Researcher: The target is a DUF1798 domain-containing protein from Bacillaceae. The site is a mostly helical surface mixing hydrophobic and charged side chains, and the binder is a nanobody.

Target sequence: MKLSEQTEKLNHHLETLRERFEKSEAPSDRKDRSFFNMVKAETAPIYDLLESWERDASAAVKERKASVHPNQVQSTRENMELLLMHSYYLDVRRKRYMELYTSIRYVFDLLLDTLEEEDK

Starting nanobody: EVQLVESGGGLVQPGGSLTLSCAASGSVSDIFRTAWYRQAPGKKRELVAGIYIYGFTRYADSVKGRFTISRDNAKNSVYLQMNSLRAEDTAVYYCAVLLVRKQPEHHWGQGTLVTVSS

Structure prediction before any mutation:
Amino acid sequence: MKLSEQTEKLNHHLETLRERFEKSEAPSDRKDRSFFNMVKAETAPIYDLLESWERDASAAVKERKASVHPNQVQSTRENMELLLMHSYYLDVRRKRYMELYTSIRYVFDLLLDTLEEEDK
Amino acid sequence: EVQLVESGGGLVQPGGSLTLSCAASGSVSDIFRTAWYRQAPGKKRELVAGIYIYGFTRYADSVKGRFTISRDNAKNSVYLQMNSLRAEDTAVYYCAVLLVRKQPEHHWGQGTLVTVSS
Repeated sequence: MKLSEQTEKLNHHLETLRERFEKSEAPSDRKDRSFFNMVKAETAPIYDLLESWERDASAAVKERKASVHPNQVQSTRENMELLLMHSYYLDVRRKRYMELYTSIRYVFDLLLDTLEEEDK
Repeated sequence: EVQLVESGGGLVQPGGSLTLSCAASGSVSDIFRTAWYRQAPGKKRELVAGIYIYGFTRYADSVKGRFTISRDNAKNSVYLQMNSLRAEDTAVYYCAVLLVRKQPEHHWGQGTLVTVSS
């Protein structure tokens, strides 16, 4: 899968996660096994994609094929990890959540703009 | 502040087992993820295994089925059980925590050497 396609998929996940944060209620019991298993199943493929994305984005930056900074790649990986859990456990205030969301989206949009010319 | 004390590294034969330990102290309530990374000579540091605040675990493909990460909350300790060790597992292993802060913040241990050799 191309880096641009990986980034587009993560951007879609980012929007789905934000919608979940805004529309869902926190679990009544954070230790509930059924809830834990659902979160595990839904987040596992997103974590896998995020790991692949970080590897390929880092390579693209090192080869100067993308205009994002290496630190932006690393911080976006970490912000996305936090946002994933916050989206399900609703354990953060909306202001903080949107700071993470905005930071992640900015880097994804910047990367996609750079890659559009190579994918055409 | 968070302090990390790593232990358990050493020399082991191929097929052997080793348990790494990472004891955390200080502001441990802020820990979102504790992970083991490794770095072999001339290689990039790579994630080996991680355990998250709500108990989720992740493993690198190269160690799935051989390594197990676990946590003892009473001791504020995270363990990496390494079984069926191979020469390619030779590396310095680092414990790292990702803290829940205004910005993500990593804290790293000093590392413990694991050598797998005949």

How should I read the comparisons among its mutants?

Modeller: All structures and outcomes here are computed predictions, and real binding may differ. Each mutant is ranked against the parent sequence, meaning the best design so far. Numbering runs sequentially along each chain, not by an antibody scheme.

Researcher: In the binder's CDR1, Phe32 rests against target Glu81, Leu82 and Met85. What does F32R do?

Modeller: Predicted affinity falls, and the mutant cannot be placed reliably on the target. A flexible, charged arginine is probably a poor substitute for a ring against leucine and methionine, even with a glutamate nearby.

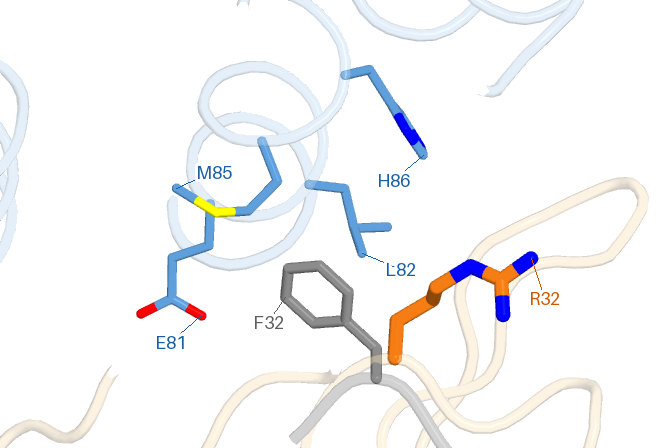
F32R near target Glu81, Leu82 and Met85, with the old side chain gray, the new one orange and target residues blue. Each close-up shows one of several predicted models, with close polar atoms joined by dashes; the text goes by what most predictions agree on, which may be fewer bonds.

Researcher: In CDR2, Phe56 sits among target Phe36, Val39, Lys40, Met85 and Tyr89. What about F56I?

Modeller: The modelled interaction is about as strong, so the parent sequence stays. Isoleucine loses Tyr89 but keeps the other contacts, suggesting that a bulky aliphatic group can serve this largely hydrophobic patch.

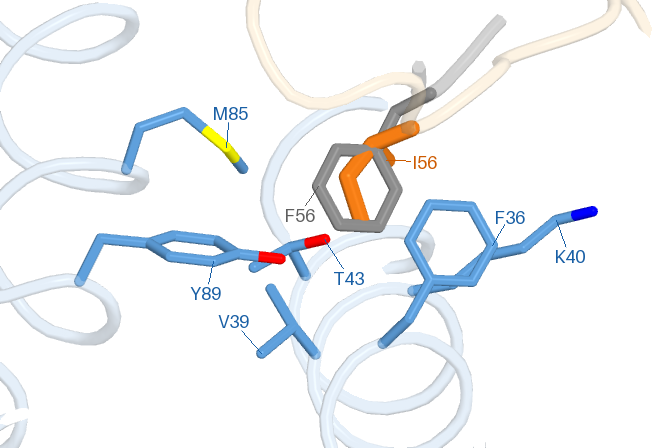
F56I among target Phe36, Val39, Lys40, Met85 and Tyr89.

Researcher: Y54F+F56Y changes that phenylalanine along with binder Tyr54, which lies against target Tyr89 and Asp91 and hydrogen-bonds to the aspartate. How does it fare?

Modeller: It is strongly disfavored by the calculation, with no dependable pose. Position 54 loses its hydrogen-bonding hydroxyl while position 56 gains one in hydrophobic surroundings. Either could be responsible.

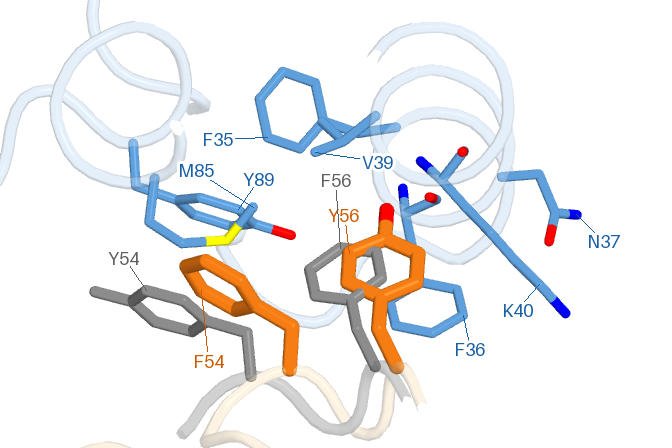
Y54F+F56Y laid onto the parent's pose, near target Phe36, Val39, Met85 and Tyr89.

Researcher: Binder Tyr52 leans on target Tyr47. What happens with Y52E?

Modeller: Predicted affinity holds roughly level, and Tyr52 is retained. The glutamate hydrogen-bonds to Tyr47 but approaches the like charge of target Glu81. Binder Arg58 trades its salt bridge with Asp48 for one with Glu81, and binder Arg33 gains one with Glu78, so gains and losses may cancel.

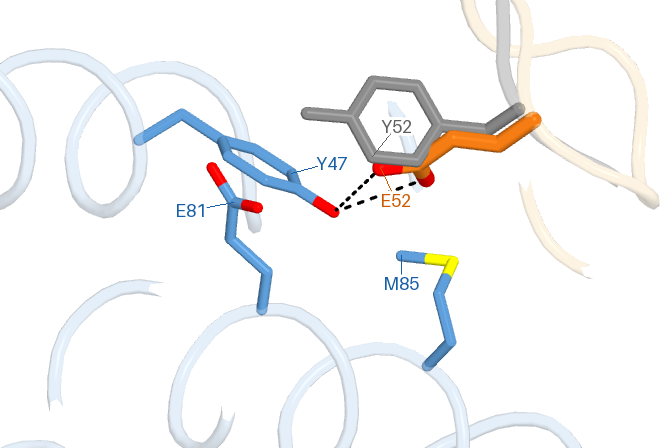
Y52E beside target Tyr47, Glu81 and Met85.

Researcher: And F56V, at the phenylalanine in the target's hydrophobic patch?

Modeller: The modelled interaction gets weaker. Valine keeps target Phe36 and Lys40 but loses Val39, Met85 and Tyr89. Since isoleucine still reaches Val39 and Met85, valine is probably too small.

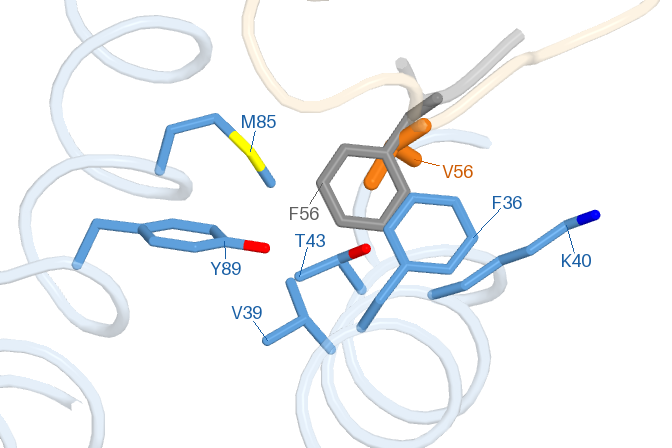
F56V with target Phe36, Val39, Lys40, Met85 and Tyr89.

Researcher: Arg58 in CDR2 lies against target Tyr47 and forms salt bridges with Asp48 and Glu51. What does R58L give?

Modeller: Predicted affinity falls sharply, and no trustworthy pose emerges. Leucine offers nonpolar surface but cannot pair with those acidic residues, which likely accounts for the loss.

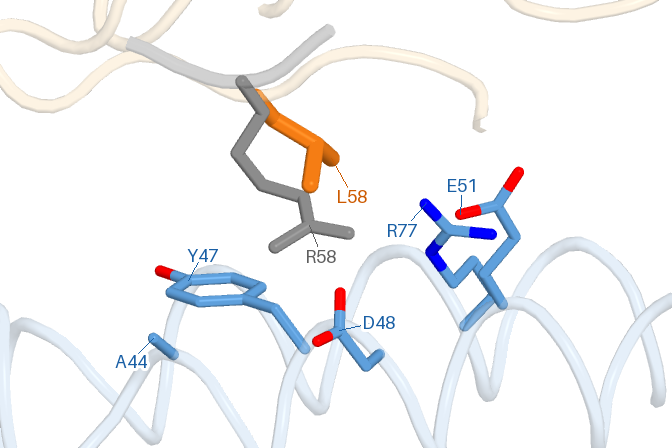
R58L near target Tyr47, Asp48 and Glu51.

Researcher: What of Y54L+F56G, replacing the binder's rings at target Asp91 and in the Phe36 patch?

Modeller: The calculation heavily disfavors it and leaves its placement uncertain. Leucine cannot make tyrosine's side-chain hydrogen bond, and glycine has nothing to fill the patch with. Both plausibly contribute, but their effects cannot be separated.

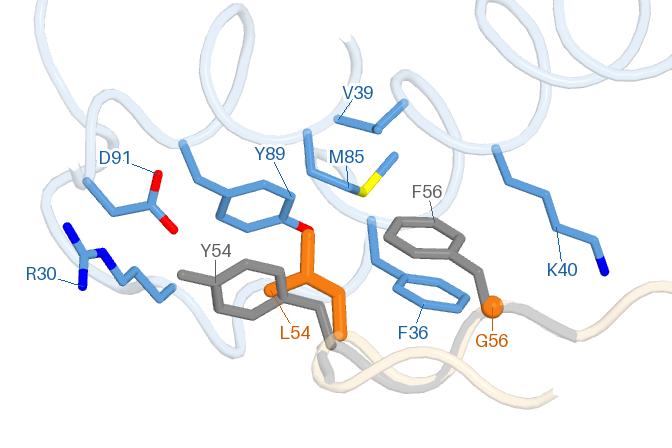
Y54L+F56G laid onto the parent's pose, with target Phe36, Met85, Tyr89 and Asp91.

Researcher: In CDR3, Pro104 contacts target Glu78, Asn79 and Leu82. How does P104H compare?

Modeller: Predicted affinity rises, and this mutant becomes the parent sequence. The histidine only grazes Glu78 here, so the contacts do not explain the gain.

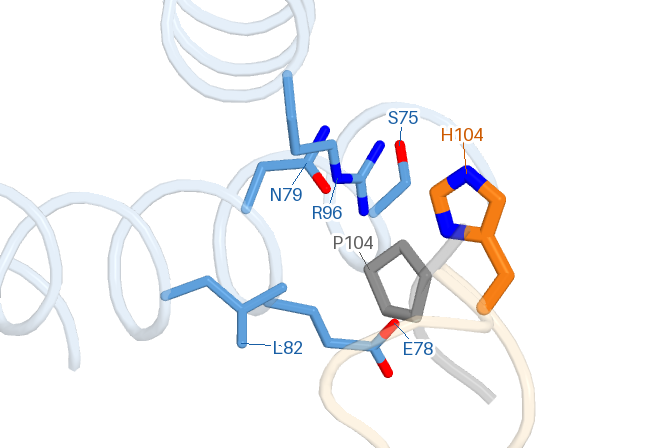
P104H beside target Ser75, Glu78, Asn79 and Leu82.

Researcher: Binder Gly55 just brushes target Phe36, while binder Leu98 now rests on Glu78 and Glu81. What about G55T+L98M?

Modeller: The pair is favored by the calculation, and both mutations carry forward. Thr55 still hardly meets Phe36, while Met98 lies against Glu78 and Leu82. Binder Val100 also settles against Leu82, and binder His104 hydrogen-bonds to Asn79. Flexible methionine may help CDR3 fit the helix, though its contribution is not isolated.

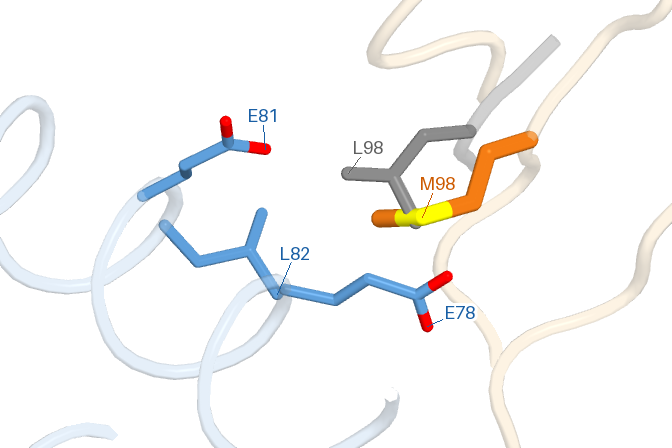
L98M with target Glu78, Glu81 and Leu82.

Researcher: R58I+M98L replaces the arginine paired with target Asp48 and Glu51, and returns the methionine on Glu78 and Leu82 to leucine. What follows?

Modeller: The modelled interaction gets much weaker, with no reliable pose. Lost salt bridges are a likely cause, given R58L, although the reversion may add to the cost.

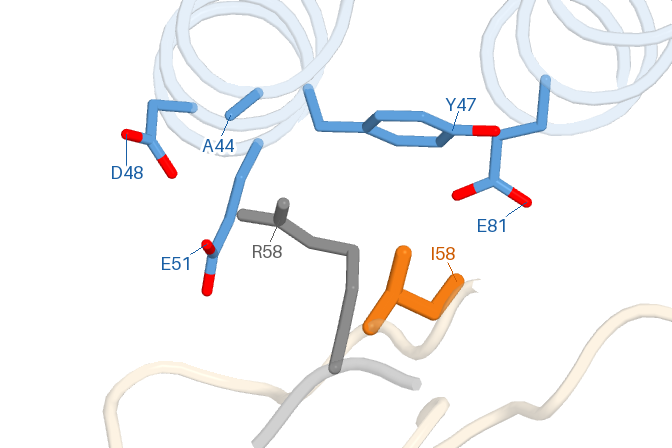
R58I near target Tyr47, Asp48 and Glu51.

Researcher: Binder Thr55 skims target Phe36, and binder Val100 sits against Leu82. What does T55G+V100I do?

Modeller: Predicted affinity rises, so the parent sequence now has Gly55 and Ile100. Glycine remains at the edge of Phe36, and isoleucine only lightly touches target Leu82 and Arg96. Elsewhere, binder Gln103 gains a hydrogen bond to Asn79 and binder Tyr52 gains contact with Tyr47. The benefit may be indirect and cannot be assigned to either mutation.

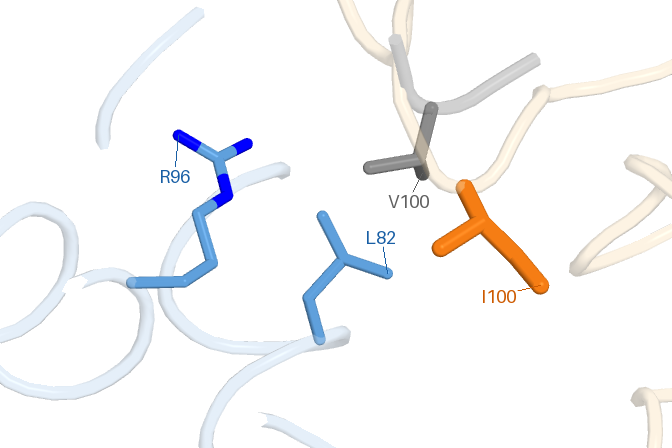
V100I beside target Leu82 and Arg96.

Researcher: The patch around binder Phe56 includes target Lys40. How does F56D fare?

Modeller: It is strongly disfavored by the calculation. The pose shifts, and aspartate forms a salt bridge with Lys40 and still touches Phe36, but loses Val39, Met85 and Tyr89. A charge pair apparently cannot replace that hydrophobic packing.

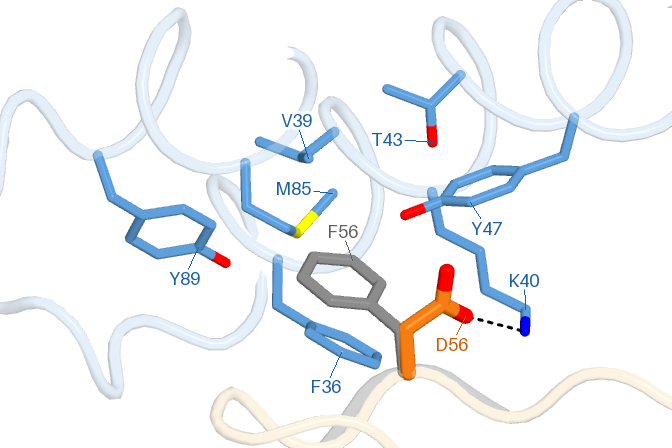
F56D among target Phe36, Val39, Lys40 and Met85.

Researcher: Binder Arg33 forms a salt bridge with target Glu81, close to the positive Arg77. What about R33K+G55E, which also changes the glycine grazing Phe36?

Modeller: The modelled interaction gets stronger, and both mutations are kept. Lys33 has the same charged neighbours, and Glu55 scarcely reaches Phe36. New hydrogen bonds appear in CDR3: a backbone one between Ile100 and target Arg96, and another between His106 and target Gln74. These may contribute, but the local contacts do not show which mutation helps.

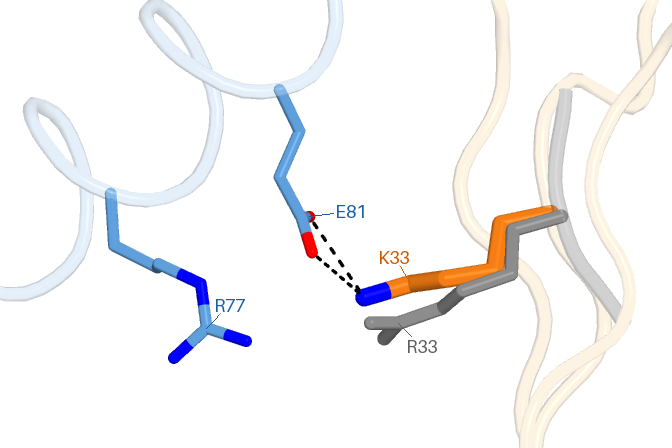
R33K with target Arg77 and Glu81.

Researcher: Binder Tyr54 now lies against target Arg30 and Tyr89 while bonding to Asp91, and His106 has its bond to Gln74. What happens with Y54W+H106Q?

Modeller: Predicted affinity falls steeply. The nanobody adopts a different pose, with Trp54 on target Phe36, Val39 and Lys40, and Gln106 making no lasting contact. The larger ring may suit the tyrosine's site poorly, though the change at 106 could also matter.

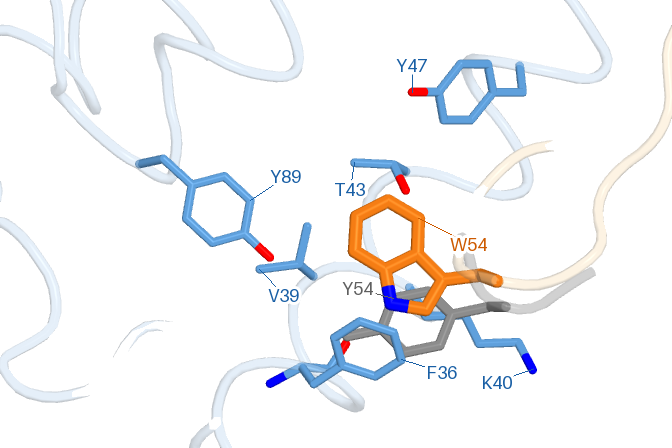
Y54W with the parent laid onto the new pose, near target Phe36, Val39 and Lys40.

Researcher: Binder Ile100 has that backbone bond to Arg96, while binder Gln103 hydrogen-bonds to target Asn79 and Arg96 and touches Leu82. And I100M+Q103R?

Modeller: The calculation disfavors it. Both new residues make only glancing contacts, and binder His104 and His106 lose their bonds to Asn79 and Gln74. The pair seems to loosen CDR3's hydrogen-bond network, perhaps because arginine's side chain cannot accept a hydrogen bond as glutamine's can.

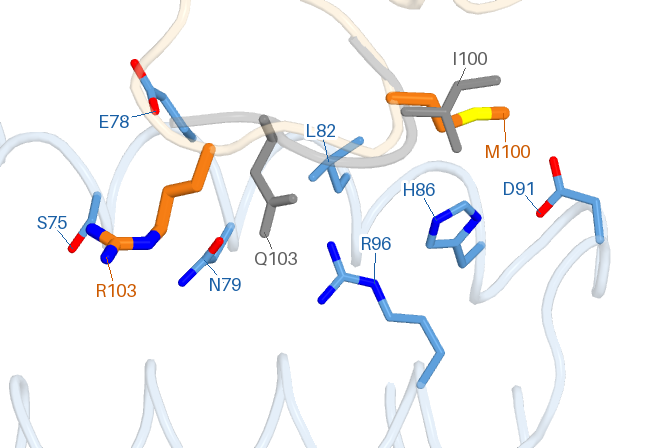
I100M+Q103R near target Glu78, Asn79, Leu82 and Arg96.

Researcher: What does K33N do to the lysine paired with target Glu81?

Modeller: The modelled interaction becomes far weaker. Asparagine hardly reaches Glu81, and binder Ile100 loses its bond to Arg96. Since arginine and lysine both make the salt bridge, length and positive charge probably matter here.

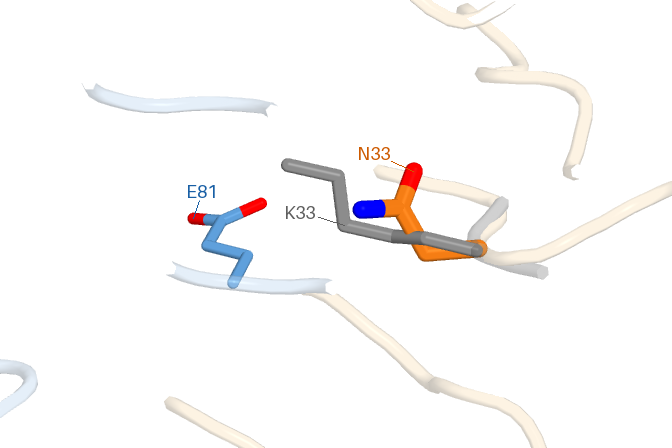
K33N beside target Glu81.

Researcher: F32S+Y54V changes the ring on target Glu81, Leu82 and Met85 and the ring at Arg30, Tyr89 and Asp91. How does it compare?

Modeller: There is a large fall in predicted affinity, and no pose can be assigned with confidence. Small side chains presumably leave both surfaces poorly covered, and valine has no hydroxyl for Asp91.

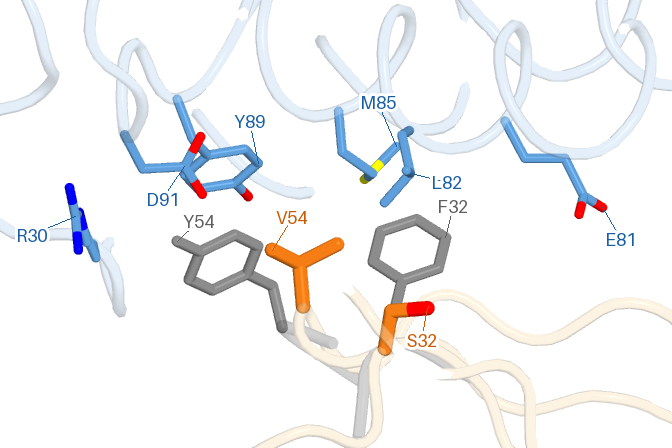
F32S+Y54V laid onto the parent's pose, with target Leu82, Met85, Tyr89 and Asp91.

Researcher: Binder His104 now touches target Ser75 and hydrogen-bonds to Glu78 and Asn79, while Phe56 occupies its usual patch. What about F56L+H104L?

Modeller: This mutant is heavily disfavored by the calculation. Leu56 contacts target Phe36, Lys40 and Tyr47 but misses Val39, Met85 and Tyr89. Leu104 keeps only Ser75, and binder Ile100 and Gln103 lose their bonds to Arg96. Poorer packing and lost hydrogen bonds may both contribute.

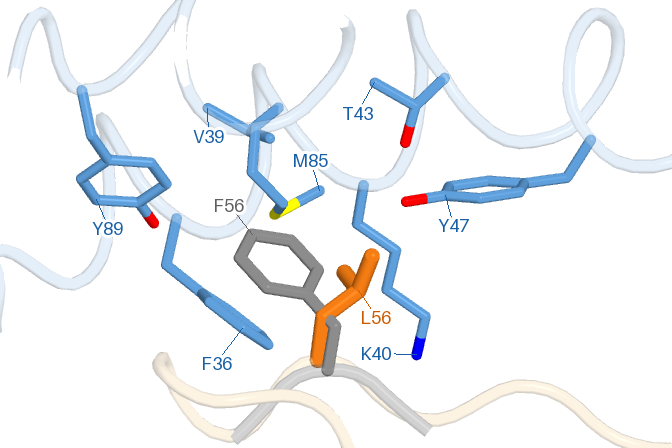
F56L among target Phe36, Val39, Lys40, Tyr47 and Met85.

Researcher: Which design ranks highest overall?

Modeller: The one carrying R33K+G55E+L98M+V100I+P104H. Its predicted affinity is far above the starting nanobody's, and its interface is modelled with confidence.

Its sequence: EVQLVESGGGLVQPGGSLTLSCAASGSVSDIFKTAWYRQAPGKKRELVAGIYIYEFTRYADSVKGRFTISRDNAKNSVYLQMNSLRAEDTAVYYCAVMLIRKQHEHHWGQGTLVTVSS

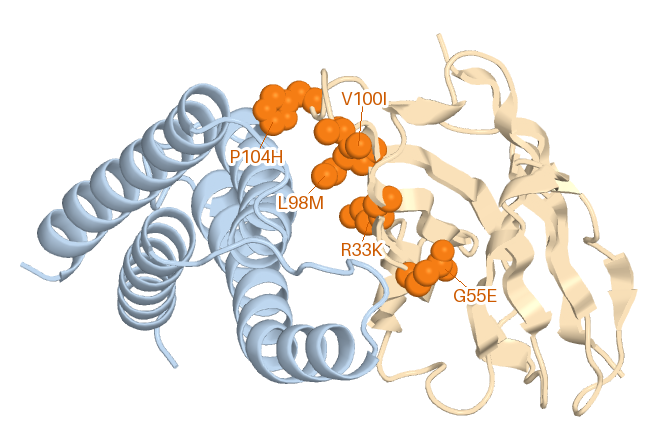
The whole final complex, with the target pale blue, the binder pale orange and side chains that differ from the start as orange spheres.

Researcher: So what does this target want from a binder?

Modeller: The predictions favor hydrophobic packing flanked by positive charges. Binder Phe32 covers target Leu82 and Met85, and binder Tyr54 combines a ring against Tyr89 with a hydrogen bond to Asp91. Position 56 suits phenylalanine or isoleucine, which both reach target Val39 and Met85. Lysine or arginine at 33 pairs with target Glu81, and arginine at 58 with Asp48 and Glu51.

In CDR3, the favored combination puts Met98 against target Glu78 and Leu82, while binder Ile100, Gln103, His104 and His106 form hydrogen bonds across target Gln74, Glu78, Asn79 and Arg96. Positions 52 and 55 appear more tolerant.

The predictions argue against removing the positive charge at 33 or 58, placing arginine at 32, or putting a small or acidic residue at 56. Replacing Tyr54 or CDR3's hydrogen-bonding residues also looks costly, though that evidence comes from paired mutations.